# Mutating a nanobody against a Mesorhizobium Tat pathway signal protein

A helical glutamate stood out at this site on the target, a Tat pathway signal protein from Mesorhizobium, because it hydrogen-bonded to the backbone of the starting nanobody's CDR3 loop. All structures and outcomes here were predicted computationally, and none was tested at the bench.

Target sequence: MADSDNNTTLPFVTRRKVLAGTAIAMAATQATSFARSDLEGDDAIDPAVSVWRRWQAAWEETEQLCNQQQRLERVLIETVGFPCTTVKLSDGESVTVHSLGALQELLRVRPANTVARARAETEIVAHQARWDAAGREIGYSTSLLTECEAAERAQALLELLSQVPATSLAGIAAKLDAVLREGEYSLHDGESPWPQIRSALDDIARIREQKVTS

Starting nanobody: QVQLVESGGGLVQAGGSLRLSCAASGRISSIYTIGWFRQAPGKERESVAAISWSSGRKHYADSVKGRFTISRDNSKNTVYLQMNSLKPEDTAVYYCAAGTGGFLRFARGADYWGQGTQVTVSS

Folding the sequences together gives this model.
């Protein structure tokens, strides 16, 4: 059920912060008013808009699959627990490790007696096996692969978007929207060039709306 | 079967920047998550940032969010950590790490580890 470390929150990201961080990141890269608008007429026949719609679908699918993978991982944490073992070292200290590799590296530098080592190795191998088996049963292993496949489709469409010409302001805006959503995941304090690109997208969208209404 | 080699550590004044690199080799096709941990003297090792090898999704510890940026170059099998606005509290040995599981599993401990690179931020 719970992991063996007494539900200590992850030092990097808590389970709630992982969900909130994912949601915040998705909200932080939320599409502009352009991306949410309905596209009709000459805009709808723009080949760049067509590719961009396919890219957007694959990009959103990747996000959904990442969220699903994290939900399935939480199920494994709750039902099997993080694989681990605790070994008492020869110097008297007890150390918890989360993989066979980590155990073996620890014991190379800080030894334990032969019995303690053998028990710890058996325990971590068995726990990892239960994790792997449960992961296969609930579709966790498949979810990692499916996310990878969706990410590859999204990347291919992004590359194609650079190759097709835009025939409208909407097509130009679509290209900028894709650049922003791909790049803004890596933004740091409004670092160049992202604010400049967002400003250009906002201007194109405003000018396009003025033309449509006039 | 995966080797990770860090570089880029060093001494820097508070407010400065450093860029860490991690070159991955071996059987890297099975890696889902790769990223960085750090360990300050007398403290437990903690995850700092992680990135999905395939999708590029990123996660950061709260203490570094907005200051550190993780990125990847899959053509070079390399992951980077850009560290800006460095504080004395960031002083630690930084480890590149990789795992076959998702971000939650990675944060508890990765399957593969580099040797570590020292980052020292002076006041």
């Amino acid at each position: 059920m719970a992991d063996s470390d007494n539900n200590t929150t992850l030092p990097f990201v808590t389970r709630r912060k992982v969900l909130a961080g994912t949601a915040i990141a998705m909200a932080a890269t939320q599409a502009t008013s352009f991306a949410r608008s309905d596209l009709e007429g000459d805009d709808a026949i723009d080949p760049a808009v067509s590719v961009w719609r396919r890219w957007q679908a694959a990009w959103e699918e990747t996000e959904q699959l990442c969220n699903q993978q994290q939900r399935l991982e939480r199920v494994l944490i709750e039902t099997v627990g993080f694989p681990c073992t605790t070994v008492k070292l020869s110097d008297g200290e007890s150390v918890t490790v989360h993989s066979l590799g980590a155990l073996q590296e620890l014991l190379r530098v800080r030894p334990a007696n032969t019995v303690a080592r053998a028990r710890a190795e058996t325990e971590i191998v068995a726990h990892q096996a239960r994790w792997d088996a449960a992961g296969r049963e609930i579709g966790y292993s498949t979810s990692l692969l499916t996310e990878c496949e969706a990410a590859e489709r999204a990347q291919a469409l992004l590359e194609l978007l650079s190759q097709v010409p835009a025939t409208s302001l909407a097509g130009i805006a679509a290209k900028l929207d894709a650049v922003l959503r791909e790049g803004e995941y890596s933004l740091h304090d409004g670092e160049s060039p992202w604010p400049q690109i967002r400003s250009a997208l906002d201007d194109i969208a405003r000018i396009r709306e003025q033309k449509v209404t006039s | 079967q995966v080797q990770l080699v860090e570089s880029g550590g060093g001494l820097v004044q508070a407010g400065g920047s450093l860029r860490l690199s991690c070159a991955a080799s071996g059987r890297i096709s099975s890696i889902y998550t790769i990223g960085w941990f750090r360990q300050a003297p007398g403290k437990e090792r903690e995850s700092v940032a992680a990135i999905s090898w395939s999708s590029g999704r990123k996660h950061y510890a709260d203490s570094v969010k907005g200051r550190f940026t993780i990125s990847r170059d899959n053509s070079k099998n390399t992951v980077y950590l850009q560290m800006n606005s460095l504080k004395p509290e960031d002083t630690a040995v930084y480890y590149c790490a990789a795992g076959t599981g998702g971000f939650l599993r990675f944060a508890r401990g990765a399957d593969y580890w580099g040797q570590g690179t020292q980052v020292t931020v002076s006041s």

Numbering runs sequentially along each chain, not by an antibody scheme, and all mutations are in the binder. That glutamate was target E73, flanked by R74, I77 and F82. The binder's CDR2 lay against an acidic region containing target E63 and E147.

## R105G

If R105G were made, binding would probably improve, so this mutant became the incumbent. The CDR3 arginine had rested against target F82, P83 and W131 and hydrogen-bonded to H98 and Q128. Glycine kept only the backbone bond to target E73. Losing contacts hardly explains a gain, but the charge may have suited that nonpolar patch poorly.

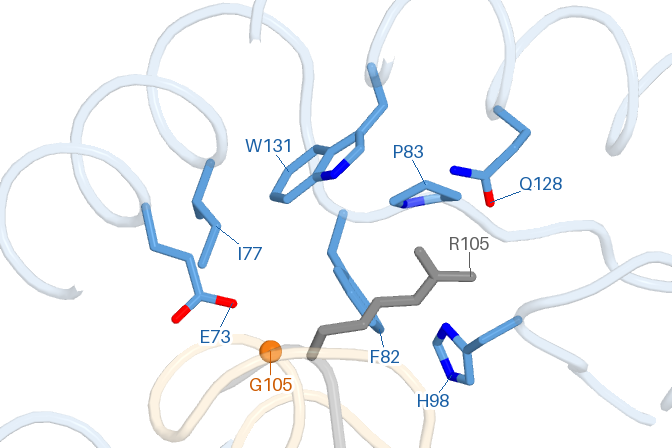
R105G near target E73, F82 and W131, with the old side chain gray, the new one orange and target residues blue. The close-ups each come from a single predicted structure, whose polar contacts are dashed; the text follows the consensus of the predictions, so the two can differ.

## S54K/L104E

S54K/L104E appeared beneficial to predicted binding and was carried forward. In CDR3, glutamate traded leucine's contacts with target L19 and I77 for a salt bridge to R74. In CDR2, lysine lay against target C148, as serine had. The new charge pair was the likelier cause, though neither mutation was tested alone.

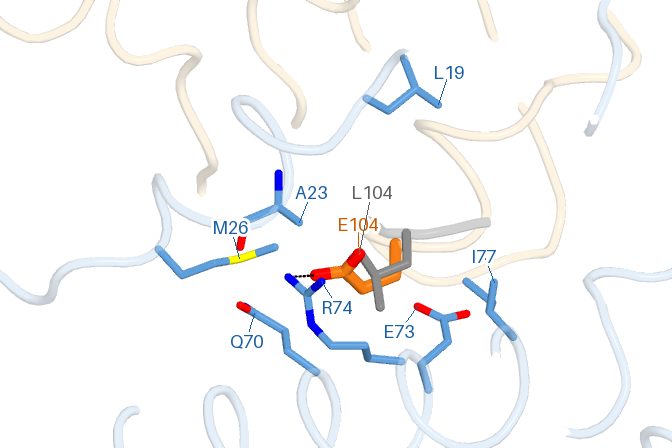
L104E beside target E73, R74 and I77.

## S55G/E104A/D111F

S55G/E104A/D111F was expected to lower affinity sharply, and the incumbent stayed. Each mutation removed polar contacts: the hydrogen bond from position 55 to target E147, the salt bridge from 104 to target R74, and the hydrogen bonds from 111 to target H98 and S99. Their costs could not be separated.

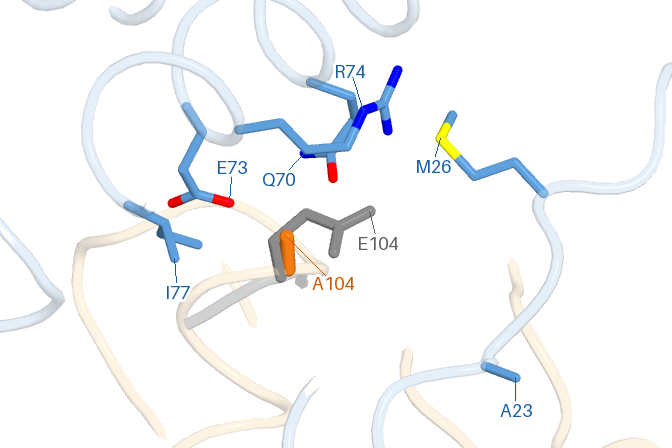
E104A beside target E73, R74 and I77.

## G101K/G109M

G101K/G109M probably left the nanobody binding far less tightly, and it was dropped. Both CDR3 glycines had only grazed the target. Lysine now met target F82 and W131, and methionine met F82 and H98, but binder D111 lost its hydrogen bonds. The added bulk may have displaced the loop.

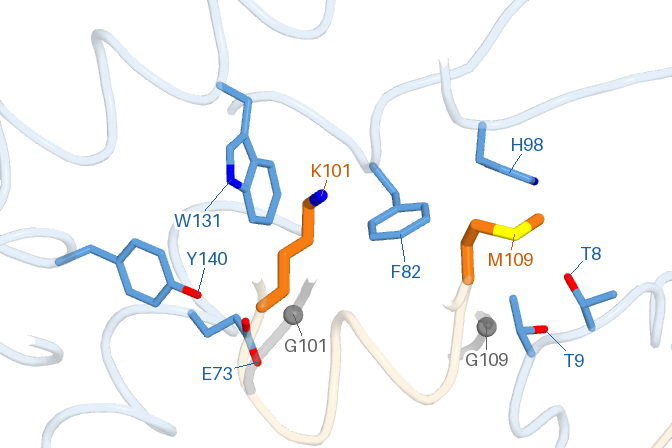
G101K/G109M among target F82, H98 and W131.

## K54S/D111N

Modeling suggested that K54S/D111N cost the binder affinity, so the incumbent remained. Position 54 touched target C148 either way, whereas asparagine in CDR3 gave up the aspartate's hydrogen bonds to target H98 and S99. That was the more visible loss, but removing a lysine from an acidic neighborhood could also have mattered.

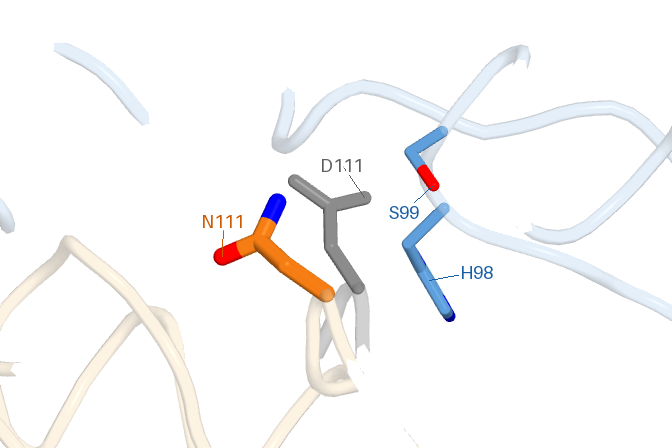
D111N near target H98 and S99, with the old binder laid onto the new pose.

## S52R/A107V/D111N

With S52R/A107V/D111N, predicted binding improved, making this mutant the incumbent. Serine 52 in CDR2 had lacked a stable partner, but arginine hydrogen-bonded to target Q69 and Q70 and formed a salt bridge with E147. Binder K54 also paired with target E152. Valine only brushed target F12, and N111 again lost the aspartate's bonds. The arginine plausibly drove the gain, although it was not isolated.

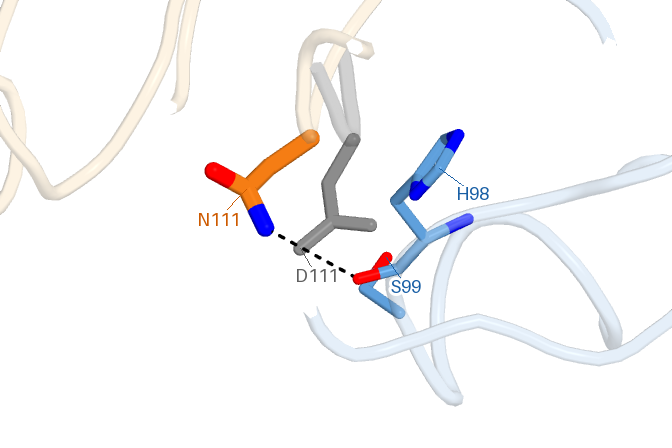
D111N beside target H98 and S99, with the previous binder superposed on the new pose.

## G56W

If G56W were made, binding would probably stay about the same, so it was not kept. Where the CDR2 glycine had made no lasting contact, tryptophan lay against target W59, T62, A151 and A154 and hydrogen-bonded to E63. Losses elsewhere, including the bridge from binder K54 to target E152, may have offset this.

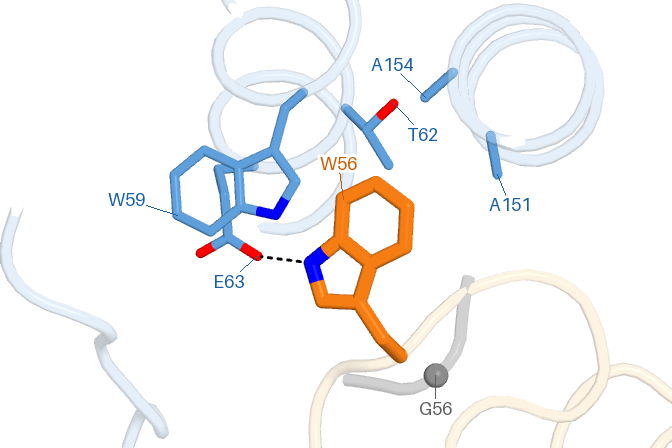
G56W among target W59, T62, E63 and A151.

## E104L/G105R/N111D

E104L/G105R/N111D, a return to starting CDR3 residues, appeared detrimental to modeled binding and was discarded. Leucine regained target I77 but lost the R74 salt bridge. Arginine returned to target P83 and W131 without the backbone bond to E73, and aspartate did not recover its hydrogen bonds. The result was consistent with the earlier gains involving positions 104 and 105.

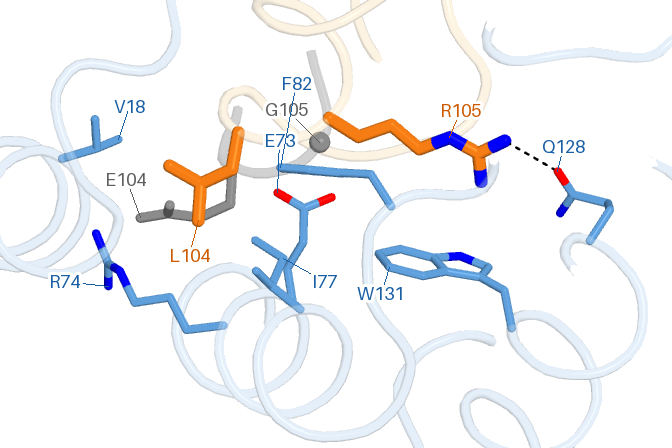
E104L/G105R near target E73, R74, Q128 and W131.

## E104R/V107F

E104R/V107F was expected to reduce affinity greatly, and the incumbent stood. The mutant could not be placed reliably on the target, so its contacts were unknown. Arginine replaced the glutamate that had paired with target R74, suggesting repulsion, but the larger residue at 107 might also have contributed.

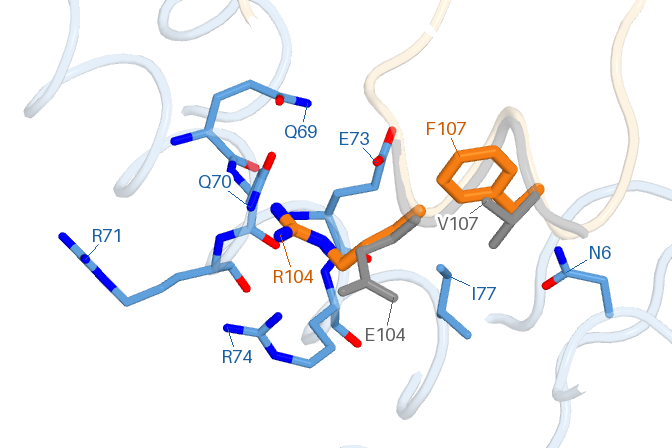
E104R/V107F laid onto the earlier design's pose, near target Q70, E73 and R74.

## R52Y/K58R

R52Y/K58R probably left the nanobody binding about as tightly, and it was not adopted. Tyrosine kept the hydrogen bonds to target Q69 and Q70 and touched C66, but lost the E147 salt bridge. Further along CDR2, R58 formed a bridge to target E184 that lysine had not. One charge pair may have compensated for the other.

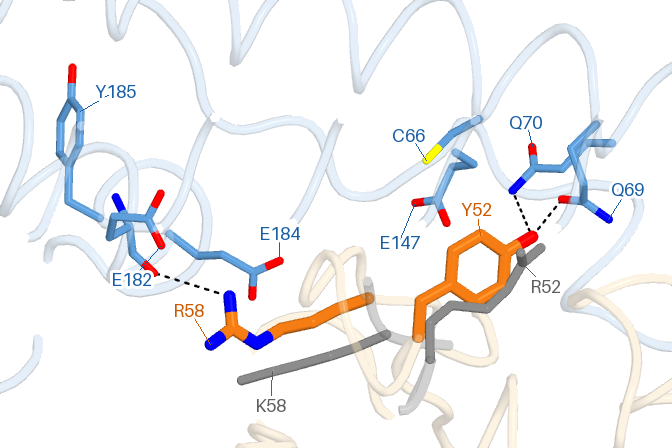
R52Y/K58R with target Q69, Q70, E147 and E184.

## F103L/R108G

Modeling suggested that, upon F103L/R108G, the binder lost much of its affinity, so the incumbent held. Leucine preserved the backbone bond to target E73. Glycine, however, gave up the arginine's packing against target I77 and F82 and its backbone bond to H98. That made position 108 the stronger suspect in this CDR3 pair.

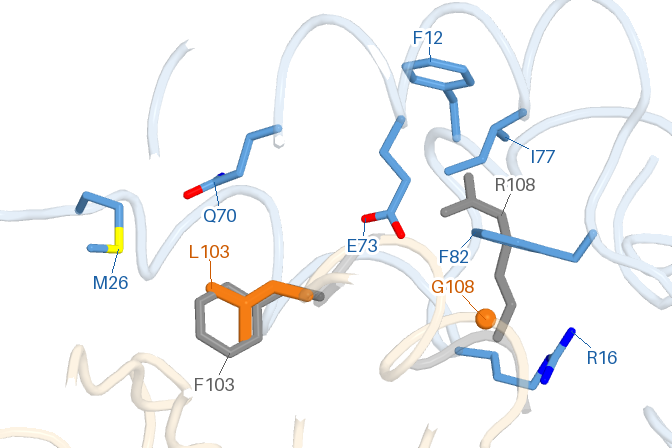
F103L/R108G near target Q70, E73, I77 and F82.

## E104R

With E104R alone, predicted binding deteriorated severely relative to the incumbent, which stayed. Again no dependable complex emerged, so V107F had not been needed for the earlier collapse. The simplest inference was that an attraction to target R74 had become a repulsion.

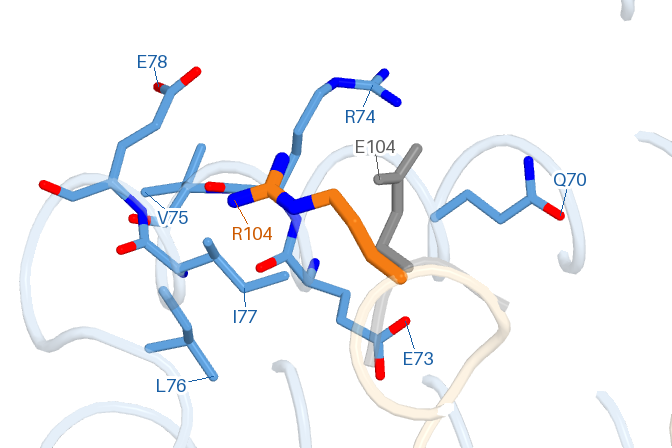
E104R laid onto the earlier design's pose, beside target E73, R74 and I77.

## G105Y/V107F

If G105Y/V107F were made, binding would probably be little changed, and neither mutation was retained. Tyrosine settled against target F82 and W131 and hydrogen-bonded to Q128, while phenylalanine skimmed target I24. Binder positions 103 and 105 lost their backbone bonds to target E73. A large neutral residue thus seemed tolerable at 105, perhaps because aromatic packing repaid that loss.

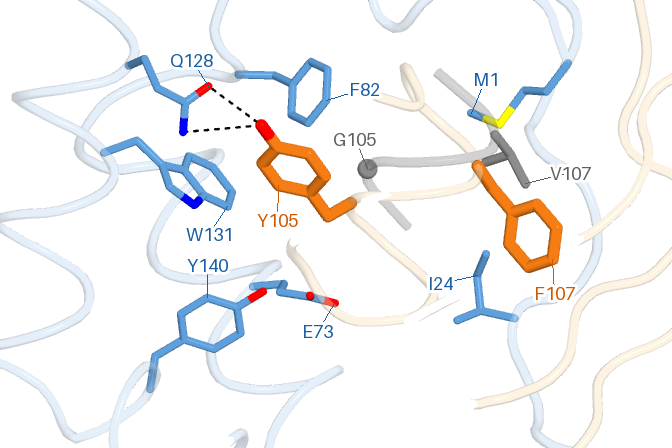
G105Y/V107F with target I24, F82, Q128 and W131.

## S55G/G109P

S55G/G109P appeared highly detrimental to predicted binding and was rejected. There was no trustworthy bound structure to inspect. Glycine removed the hydroxyl that had bonded to target E147, and proline may have distorted CDR3. Either could have been responsible.

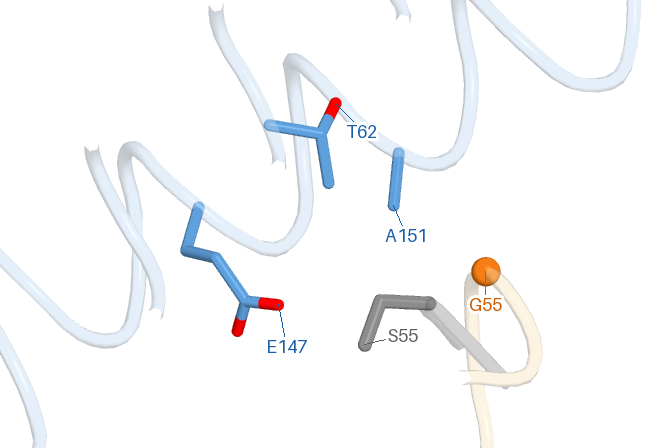
S55G near target T62, E147 and A151.

## K58L

K58L was expected to leave affinity essentially intact, and the incumbent was unchanged. Lysine had made no consistent contact, and leucine only just reached target L187. Position 58 seemed peripheral enough to accept either chemistry.

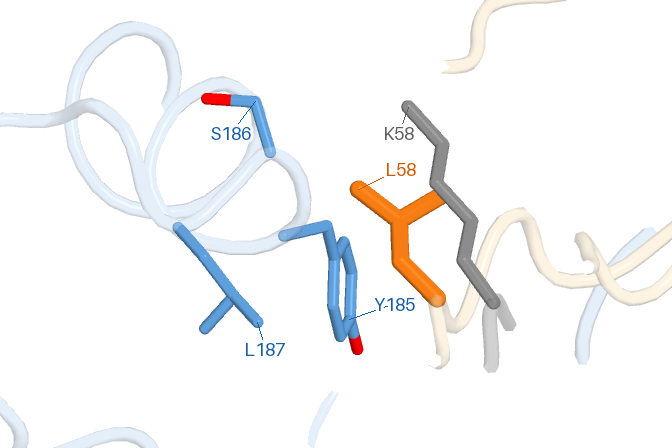
K58L beside target Y185, S186 and L187.

## G56D

G56D probably left the nanobody binding just as tightly, and it was not carried forward. Aspartate brought a negative charge close to target E182 and E184, which would ordinarily be unfavorable. New contacts from binder R57 and K58 in the shifted complex may have balanced it.

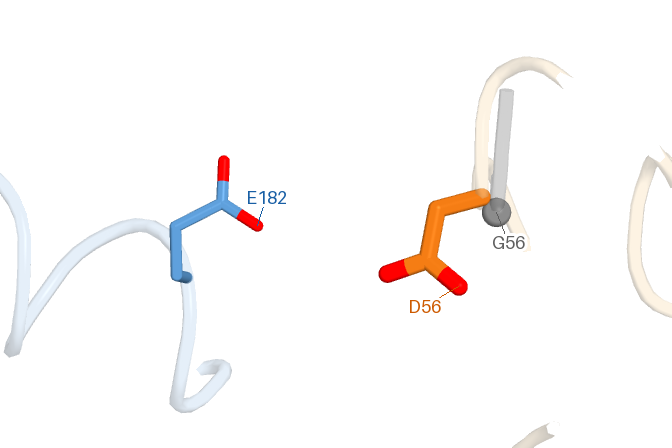
G56D near target E182.

## R52H/G109S

Modeling suggested a large loss of affinity upon R52H/G109S, leaving the incumbent in place. The shorter histidine lost arginine's bonds to target Q69, Q70 and E147. Serine gained a hydrogen bond to target H98, but the backbone bonds from binder R108 to that residue and from binder F103 to target E73 disappeared. Both loops were disturbed, so neither mutation could be blamed alone.

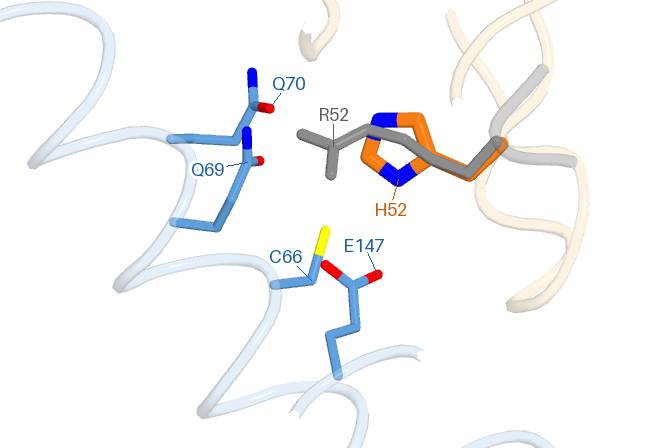
R52H among target C66, Q69, Q70 and E147.

## The final design and what the target wanted

The best design was the incumbent established by S52R/A107V/D111N. Altogether it carried S52R/S54K/L104E/R105G/A107V/D111N and was predicted to bind far better than the start, with a confidently modeled interface.

Final sequence: QVQLVESGGGLVQAGGSLRLSCAASGRISSIYTIGWFRQAPGKERESVAAIRWKSGRKHYADSVKGRFTISRDNSKNTVYLQMNSLKPEDTAVYYCAAGTGGFEGFVRGANYWGQGTQVTVSS

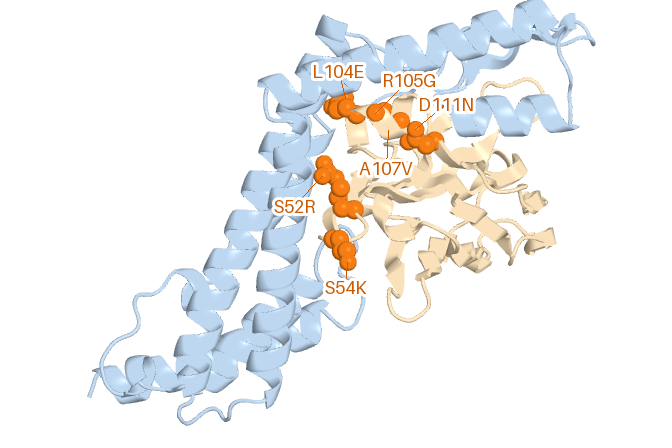
The final complex, with the target pale blue, the binder pale orange and side chains that differ from the start as orange spheres.

The predictions favored a CDR3 whose backbone at 102–105 hydrogen-bonded to target E73, with glutamate at 104 facing target R74 and the long arginine at 108 lying across target I77 and F82. Glycine was preferred to arginine at 105, although tyrosine was tolerated alongside V107F.

In CDR2, they favored a long hydrogen-bonding side chain at 52 reaching target Q69 and Q70, serine at 55 for target E147, and basic residues at 54 and 57 for target E152 and E63. Binder positions 56 and 58 accepted varied chemistry without a predicted gain.

The clearest thing to avoid was arginine at 104. Mutants that replaced the binder's G101 or G109, or cut S55 or R108 down to glycine, also fared very poorly in the predictions, though each carried other mutations as well.